Designing a minibinder against a clan AA aspartic protease

The target was a clan AA aspartic protease from the Terrabacteria group.

Target sequence: MISGIVKNGRATVNIIFRLTNKPDFTIEFVIDTGFTEFLSLPPAAVTLLGFPFVYEMYANLADNSNVILPVHQGNIIWNGEEREVNVLATGKRPLLGTALLDGYELVIQFIEGGLVTIDELYRNPV

Starting binder sequence: MARFRLEFFEIEKPDDDTGEMAIFNVMRITSEDTGEYIFGIAKDGHLPRLDLDDVDRFLEANS

A model of the two together, with the target as the first chain:
Amino acid sequence: MISGIVKNGRATVNIIFRLTNKPDFTIEFVIDTGFTEFLSLPPAAVTLLGFPFVYEMYANLADNSNVILPVHQGNIIWNGEEREVNVLATGKRPLLGTALLDGYELVIQFIEGGLVTIDELYRNPV
Amino acid sequence: MARFRLEFFEIEKPDDDTGEMAIFNVMRITSEDTGEYIFGIAKDGHLPRLDLDDVDRFLEANS
Repeated sequence: MISGIVKNGRATVNIIFRLTNKPDFTIEFVIDTGFTEFLSLPPAAVTLLGFPFVYEMYANLADNSNVILPVHQGNIIWNGEEREVNVLATGKRPLLGTALLDGYELVIQFIEGGLVTIDELYRNPV
Repeated sequence: MARFRLEFFEIEKPDDDTGEMAIFNVMRITSEDTGEYIFGIAKDGHLPRLDLDDVDRFLEANS
């Protein structure tokens, strides 16, 4: 089970990053169910923490414009295990997207300081 | 447990060029163990570029 809290109307969770030749870092992410990738970080954070570049992707914005976004790779602790995930170098705030939530249940108690929980979904035989 | 935290916040201060209040995006490194501030890192815009070599040497020494 992964847990976090609601701050200023945003559901947040802390993610630990395992880095090469650098100490582990915790970063607070805002959960954004309209963001379909794994994680995004401001480009300055990607540079600072040294996430290796992997490829560029096209993204279509709400105004129907196209942008090219750099995709990097990060190593995180997710549900108690190390996991390599894509990190988009974009935006002003860390975002956690639905690609990382795939296969999980998200519960948010929308009140200041409210509980956020992320639990594995399980397909049980009937 | 991580040893450090990377935090993101906004500060409001006068723009050095115009004198008008503006919002700046800032990163901050704090110790997870003590909660103490270690580095403040300003983003591009009206602030000088940070020397990432100094920050990188610190992080490597504490890995």

All structures and outcomes below were computed with a structural model, so they are plausible predictions that no measurement has confirmed.

The first mutant was M1P/I29V. Binder M1 lay at the fringe of target I16, while I29, in the binder's second strand, rested against target F25 and L48. The mutant was predicted to bind more tightly and became the best design so far. The shorter V29 kept only F25, P1 brushed target I16 and D24, and binder F4 gained a backbone hydrogen bond to D24. Closer backbone pairing may have helped, but neither change was tested alone.

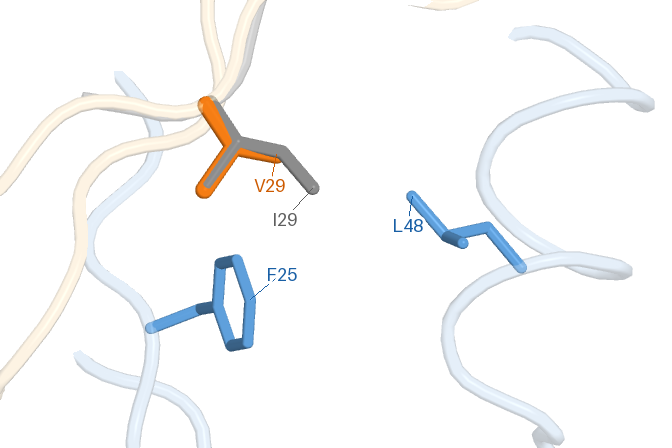
I29V beside target F25 and L48, with the old side chain in gray, the new one in orange and target residues in blue. The close-ups each come from a single predicted structure, whose polar contacts are dashed; the discussion ignores those that don't recur across predictions.

Next came A2V/L6M/F8A/E32D. Binder A2 had nestled among target I16, D24, F25 and T26, and E32 had grazed T26. In the first strand, L6 had met target F25, I27, L48 and L49, and F8 had covered target P42, A45 and P94. By the model, this mutant was far less likely to bind, and it was discarded. It could not be placed reliably on the target. Losing the F8 ring while reshaping L6 probably undermined the hydrophobic contact, although the other changes may have contributed.

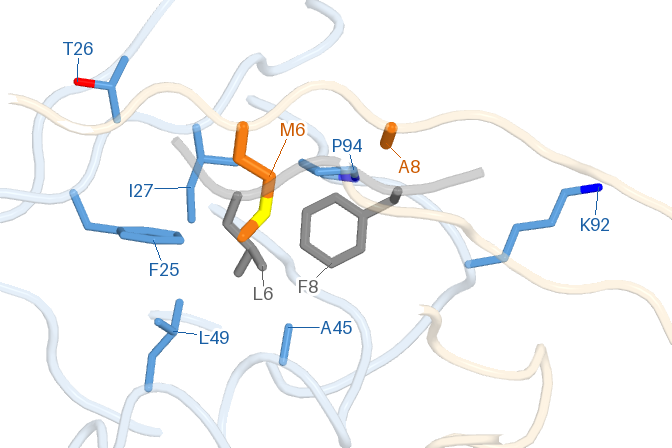
L6M and F8A with target F25, T26, I27, A45, L49 and P94.

N62M altered a residue of the binder's helix that had only skimmed target P23. Predicted binding was about the same, so the change was not kept. The methionine reached target F25, but binder L6 lost its contacts with target F25 and L48, so gains and losses may have cancelled.

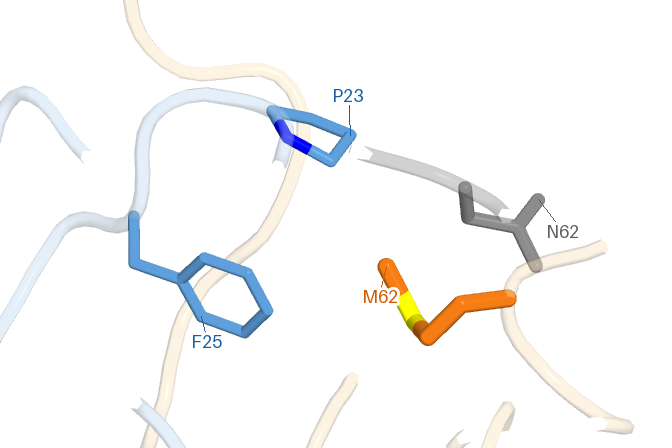
N62M near target P23 and F25, with the old binder laid onto the new pose.

L59G removed a helix side chain that had leaned on target K22, P23 and F25. The model found the mutant about as likely to bind, and leucine stayed. Glycine made no lasting contact, but binder E10 and D44 formed salt bridges with target R93 and K92, respectively, which perhaps offset the loss.

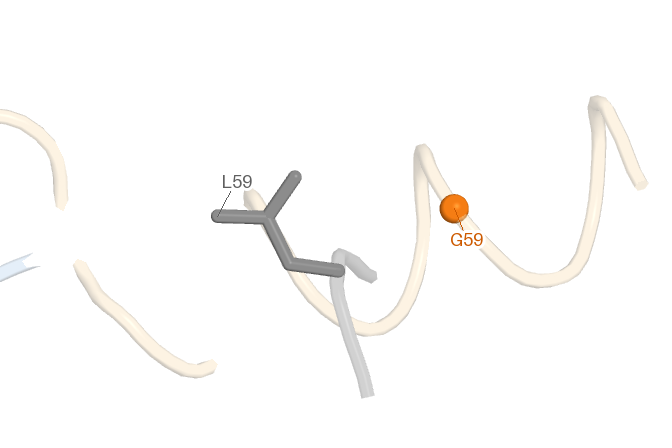
L59G, with the old binder laid onto the new pose.

F39E put a charge in the binder's third strand, where the phenylalanine had no regular contact with the target. This mutant was predicted to bind far more tightly and became the best design so far. The glutamate also stayed out of the interface, so its own contacts did not explain the gain. Elsewhere, binder L52 settled against target T47 and L48, and V55 against L48, while backbone hydrogen bonds to target D24 disappeared. The change may have acted indirectly, by altering how the helix sat.

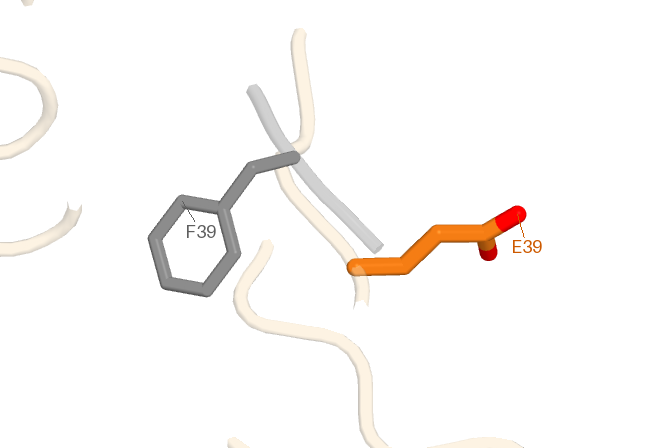
F39E, with the old binder superimposed on the new pose.

R3Q/F4I changed the entrance to the first strand. Binder R3 had grazed target D24, and F4 had lain against target P23 and F25, with a backbone hydrogen bond to T26. Predicted binding weakened, and the pair was dropped. I4 retained those partners, but Q3 made no stable contact, and binder A2 came away from target I16, F25 and T26. A branched side chain in place of the flat ring may have unsettled the neighboring loop.

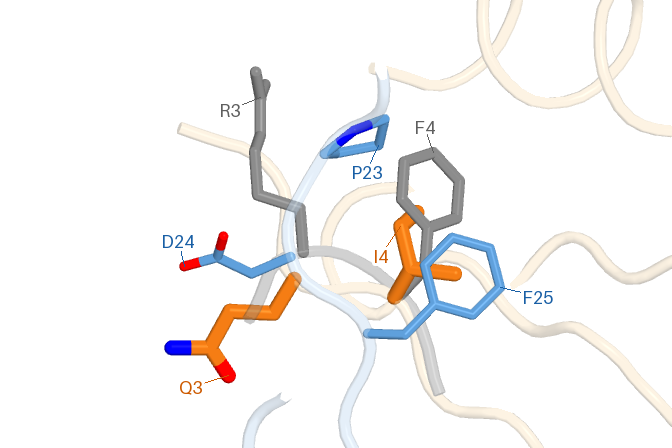
R3Q and F4I with target P23, D24 and F25.

In F24Y/L47D, binder F24 had been outside the interface, while the loop residue L47 had touched target K92. Predicted affinity hardly moved, and neither change was retained. Neither new side chain engaged the target, which suggested that the leucine's contact with K92 was worth little.

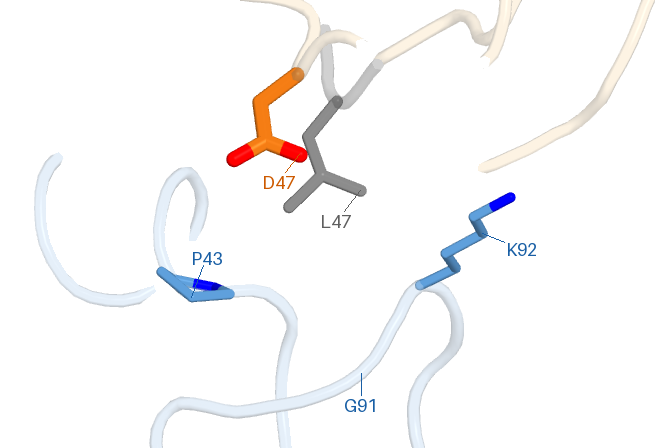
L47D with target P43, G91 and K92.

R5P replaced a first-strand arginine that had rested on target T26. The mutant was less likely to bind, by the model, and was set aside. Proline only brushed T26, and binder A2 lost target I16, D24 and F25. Proline restricts the backbone and lacks an amide hydrogen, so it probably distorted the strand that paired with the target.

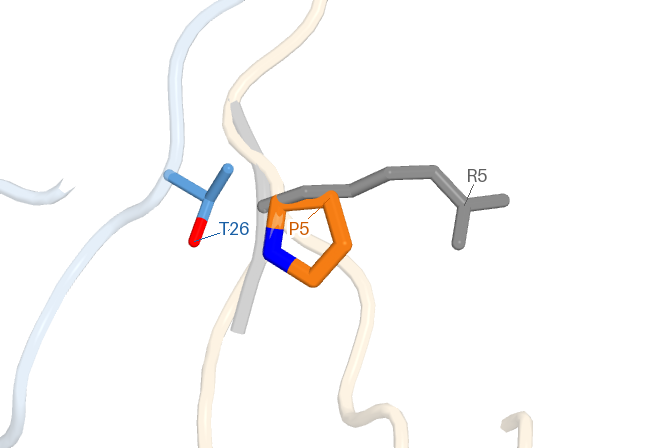
R5P beside target T26.

V55W enlarged a helix residue that had touched target L48. The model predicted weaker binding, so valine remained. Tryptophan reached target F25, L48 and L49 and hydrogen bonded to the L48 backbone, but binder L6 lost F25 and L48. The large ring seemed to win its contacts at the expense of a well-placed neighbor.

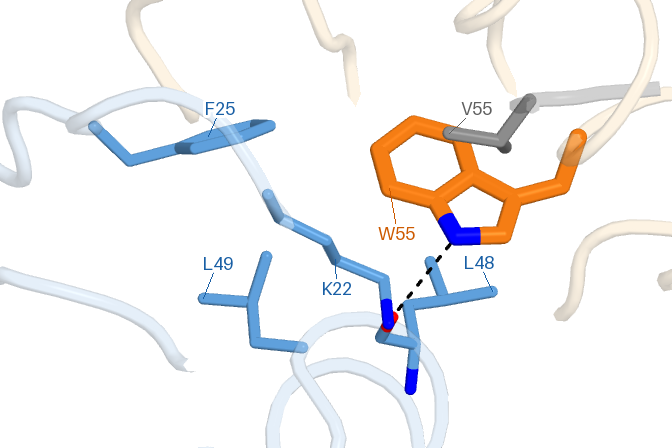
V55W among target K22, F25, L48 and L49.

L52S put a small polar residue in the helix, where leucine had covered target T47 and L48. There was no clear difference in predicted binding, and the change was not adopted. Serine scarcely reached L48, but binder L50 now contacted that residue and may have compensated.

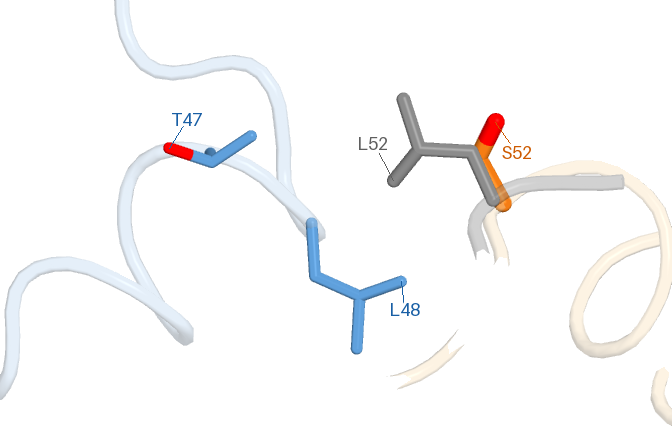
L52S beside target T47 and L48.

F4H exchanged the binder ring that lay against target P23 and F25 for a smaller, more polar one. Binding was predicted to be weaker, and phenylalanine stayed. Histidine kept these partners and the backbone hydrogen bond to target T26, but binder L6 lost F25. This nonpolar patch probably favored the more hydrophobic ring.

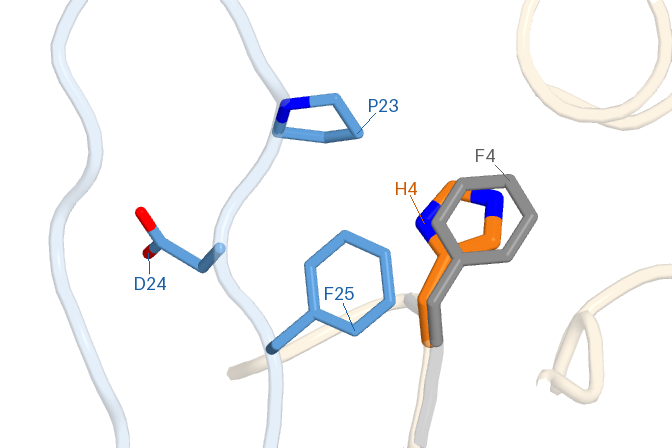
F4H with target P23, D24 and F25.

The next mutant was E7D/N25D/G40A/L47E. Binder E7 and G40 had made no persistent target contact, whereas L47 had touched target K92 and N25 had just reached it. By the model, the mutant was more likely to bind, and it became the best design so far. Binder D25 formed salt bridges with target K92 and R93. E47 lay against target P43 and A44 and hydrogen bonded to the A44 backbone, while binder R49 gained contact with A44 and a hydrogen bond to target T47. These polar contacts plausibly helped, though no single change could take the credit.

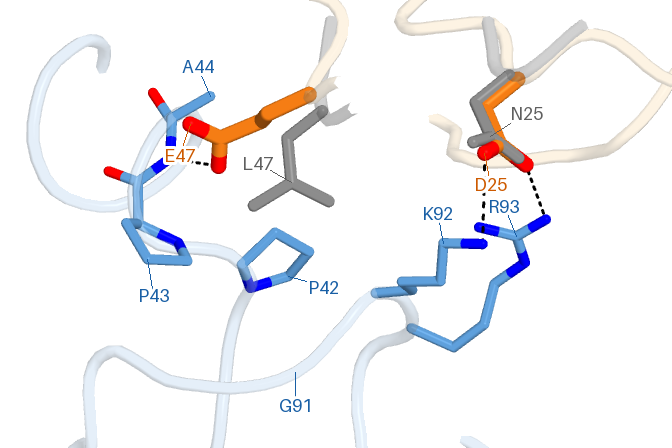
L47E and N25D with target P43, A44, K92 and R93.

F8I/F9L/E47I/L52Y followed. Binder F8 had covered target P42, A45 and P94, and F9 had skimmed target R93; E47 had held target P43 and A44, and L52 target T47 and L48. The combination was predicted to bind more weakly and was dropped. I8 no longer reached A45, and I47 lost the hydrogen bond and only grazed A44, while L9 and Y52 kept the old partners. Binder L6 also lost A45 and L48. Thinner packing along the first strand and a looser loop were both possible causes.

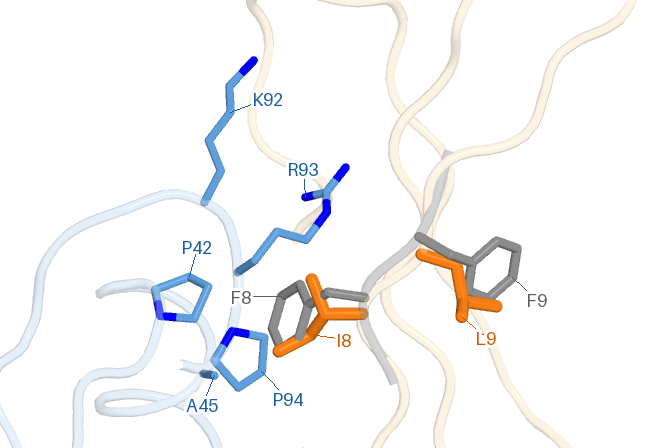
F8I and F9L with target P42, A45, K92, R93 and P94.

L52I reshaped the helix side chain lying over target T47 and L48. The mutant was no more or less likely to bind, by the model, and leucine was kept. Isoleucine touched only L48. As with serine, giving up T47 appeared to cost little.

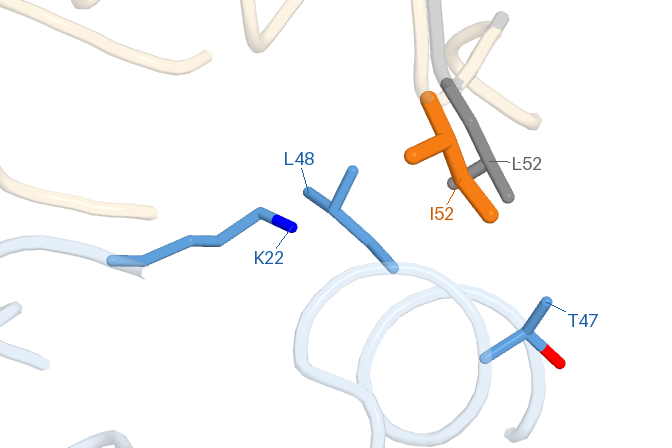
L52I near target K22, T47 and L48.

L6T/F8W/D25W/E47L altered both nonpolar and charged contacts. Binder L6 had sat among target F25, I27, A45, L48 and L49, and F8 against target P42, A45 and P94. D25 had paired with target K92 and R93, and E47 had met target P43 and A44. The model predicted far weaker binding, and the mutant was rejected. No dependable bound arrangement emerged. Threonine was probably too small and polar for the L6 site, and tryptophan perhaps too large for the F8 site, but the effects could not be separated.

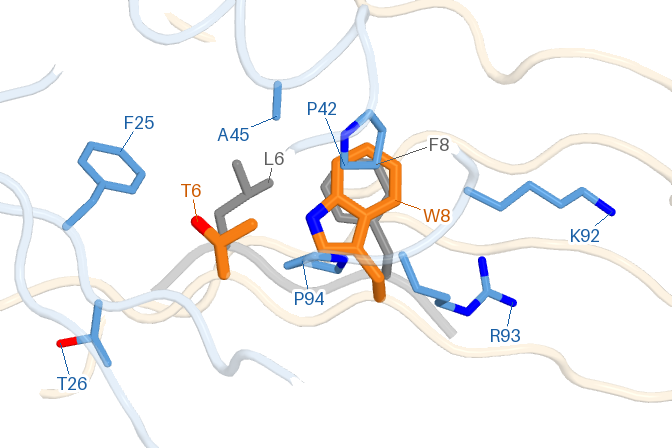
L6T and F8W near target F25, T26, P42, A45 and P94, with the mutant laid onto the earlier design's pose.

A2Y/E47K enlarged the alanine tucked among target I16, D24, F25 and T26, and reversed the charge beside target P43 and A44. By the model, binding became less likely, so neither change was kept. Tyrosine touched only I16, lysine found no steady partner, and binder R49 lost its hydrogen bond to target T47. The ring may not have fitted, and a positive charge may have been ill suited to the start of a target helix, where exposed backbone amides favor acidic groups.

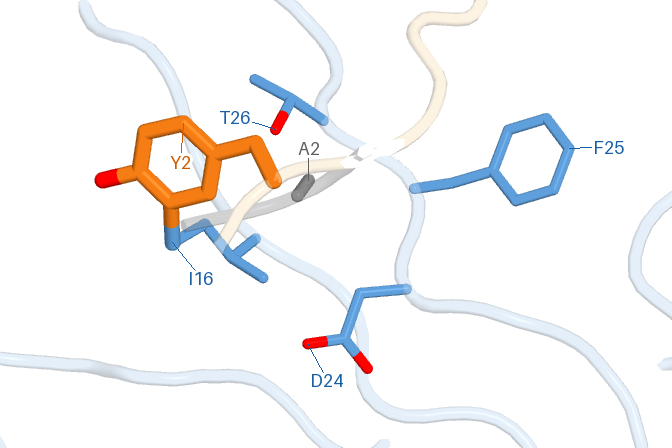
A2Y with target I16, D24, F25 and T26.

D25N restored the binder's original asparagine in place of the aspartate that bridged to target K92 and R93. Predicted binding was essentially unchanged, and D25 stayed. Asparagine merely brushed K92, so these salt bridges were probably not the main source of the gain from E7D/N25D/G40A/L47E. Exposed ion pairs often add little because water competes for both charges.

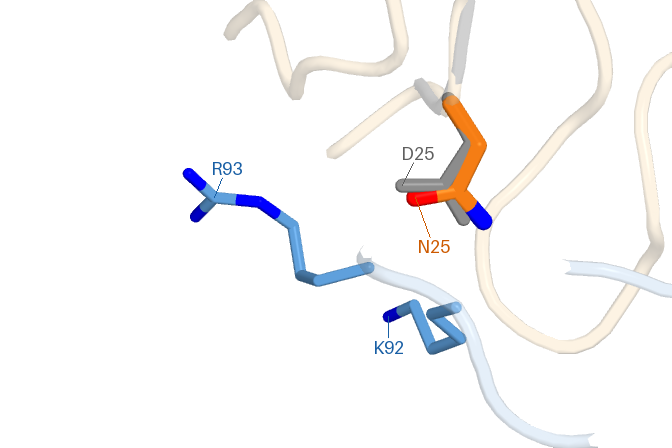
D25N beside target K92 and R93.

L59F placed a ring in the helix where leucine had touched target K22 and F25. This mutant was expected to bind more weakly and was not retained. Phenylalanine met target P23 and F25, while binder D56 lost its salt bridge to K22 and binder R49 its hydrogen bond to target T47. Since glycine had been tolerated here in an earlier design, added bulk seemed the likelier problem.

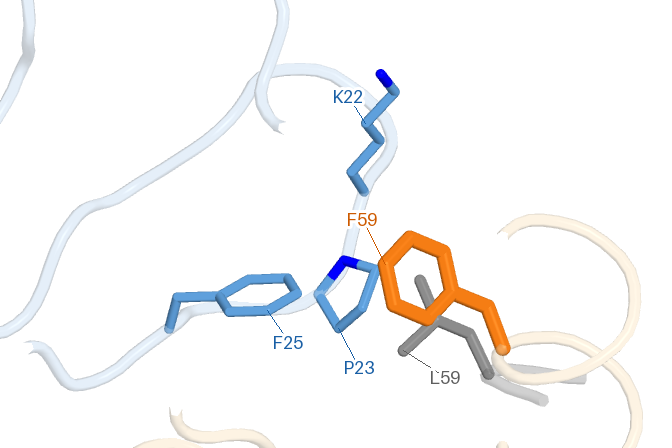
L59F with target K22, P23 and F25.

F4L took away the binder ring that rested on target P23 and F25 but kept the position hydrophobic. Predicted affinity fell, and F4 remained. Leucine preserved those contacts and the backbone hydrogen bond to target T26, yet binder L6 again lost F25. Together with the histidine and isoleucine mutants, this suggested that the site needed both the shape and the nonpolar character of phenylalanine.

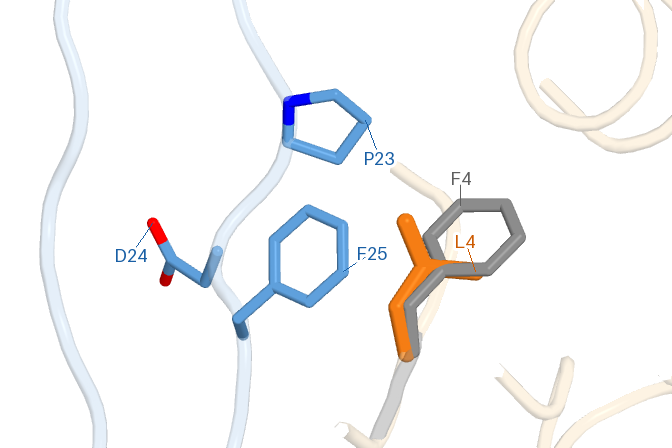
F4L with target P23, D24 and F25.

The best design overall carried M1P/E7D/N25D/I29V/F39E/G40A/L47E. It was predicted to bind far more tightly than the starting binder, and its interface was modelled with confidence.

Final binder sequence: PARFRLDFFEIEKPDDDTGEMAIFDVMRVTSEDTGEYIEAIAKDGHEPRLDLDDVDRFLEANS

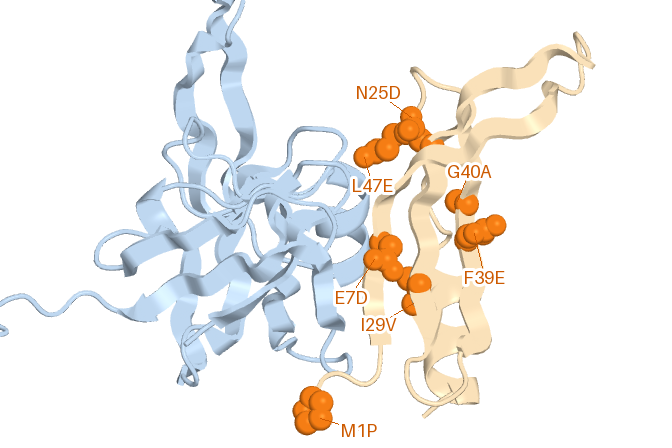
The final complex, with the target in pale blue, the binder in pale orange and side chains that differ from the start as orange spheres.

For this target, the predictions favored a binder strand that paired its backbone with target T26 and presented closely fitted hydrophobic side chains: F4 against target P23 and F25, L6 among target F25, I27, A45, L48 and L49, and F8 against target P42, A45 and P94. The evidence was firmest for F4, since L6, F8 and the small A2 were only changed in combination. Around this strand, the predictions favored modest aliphatic residues at binder positions 29 and 55, glutamate at 39 outside the interface and, less certainly, glutamate at 47 near the backbone of target A44. Binder position 52 tolerated serine or isoleucine, and position 25 did not need its charge. The changes to avoid, by the model, were proline at binder position 5, large rings at 55 or 59, replacement of F4, and combinations that disturbed L6 and F8 together.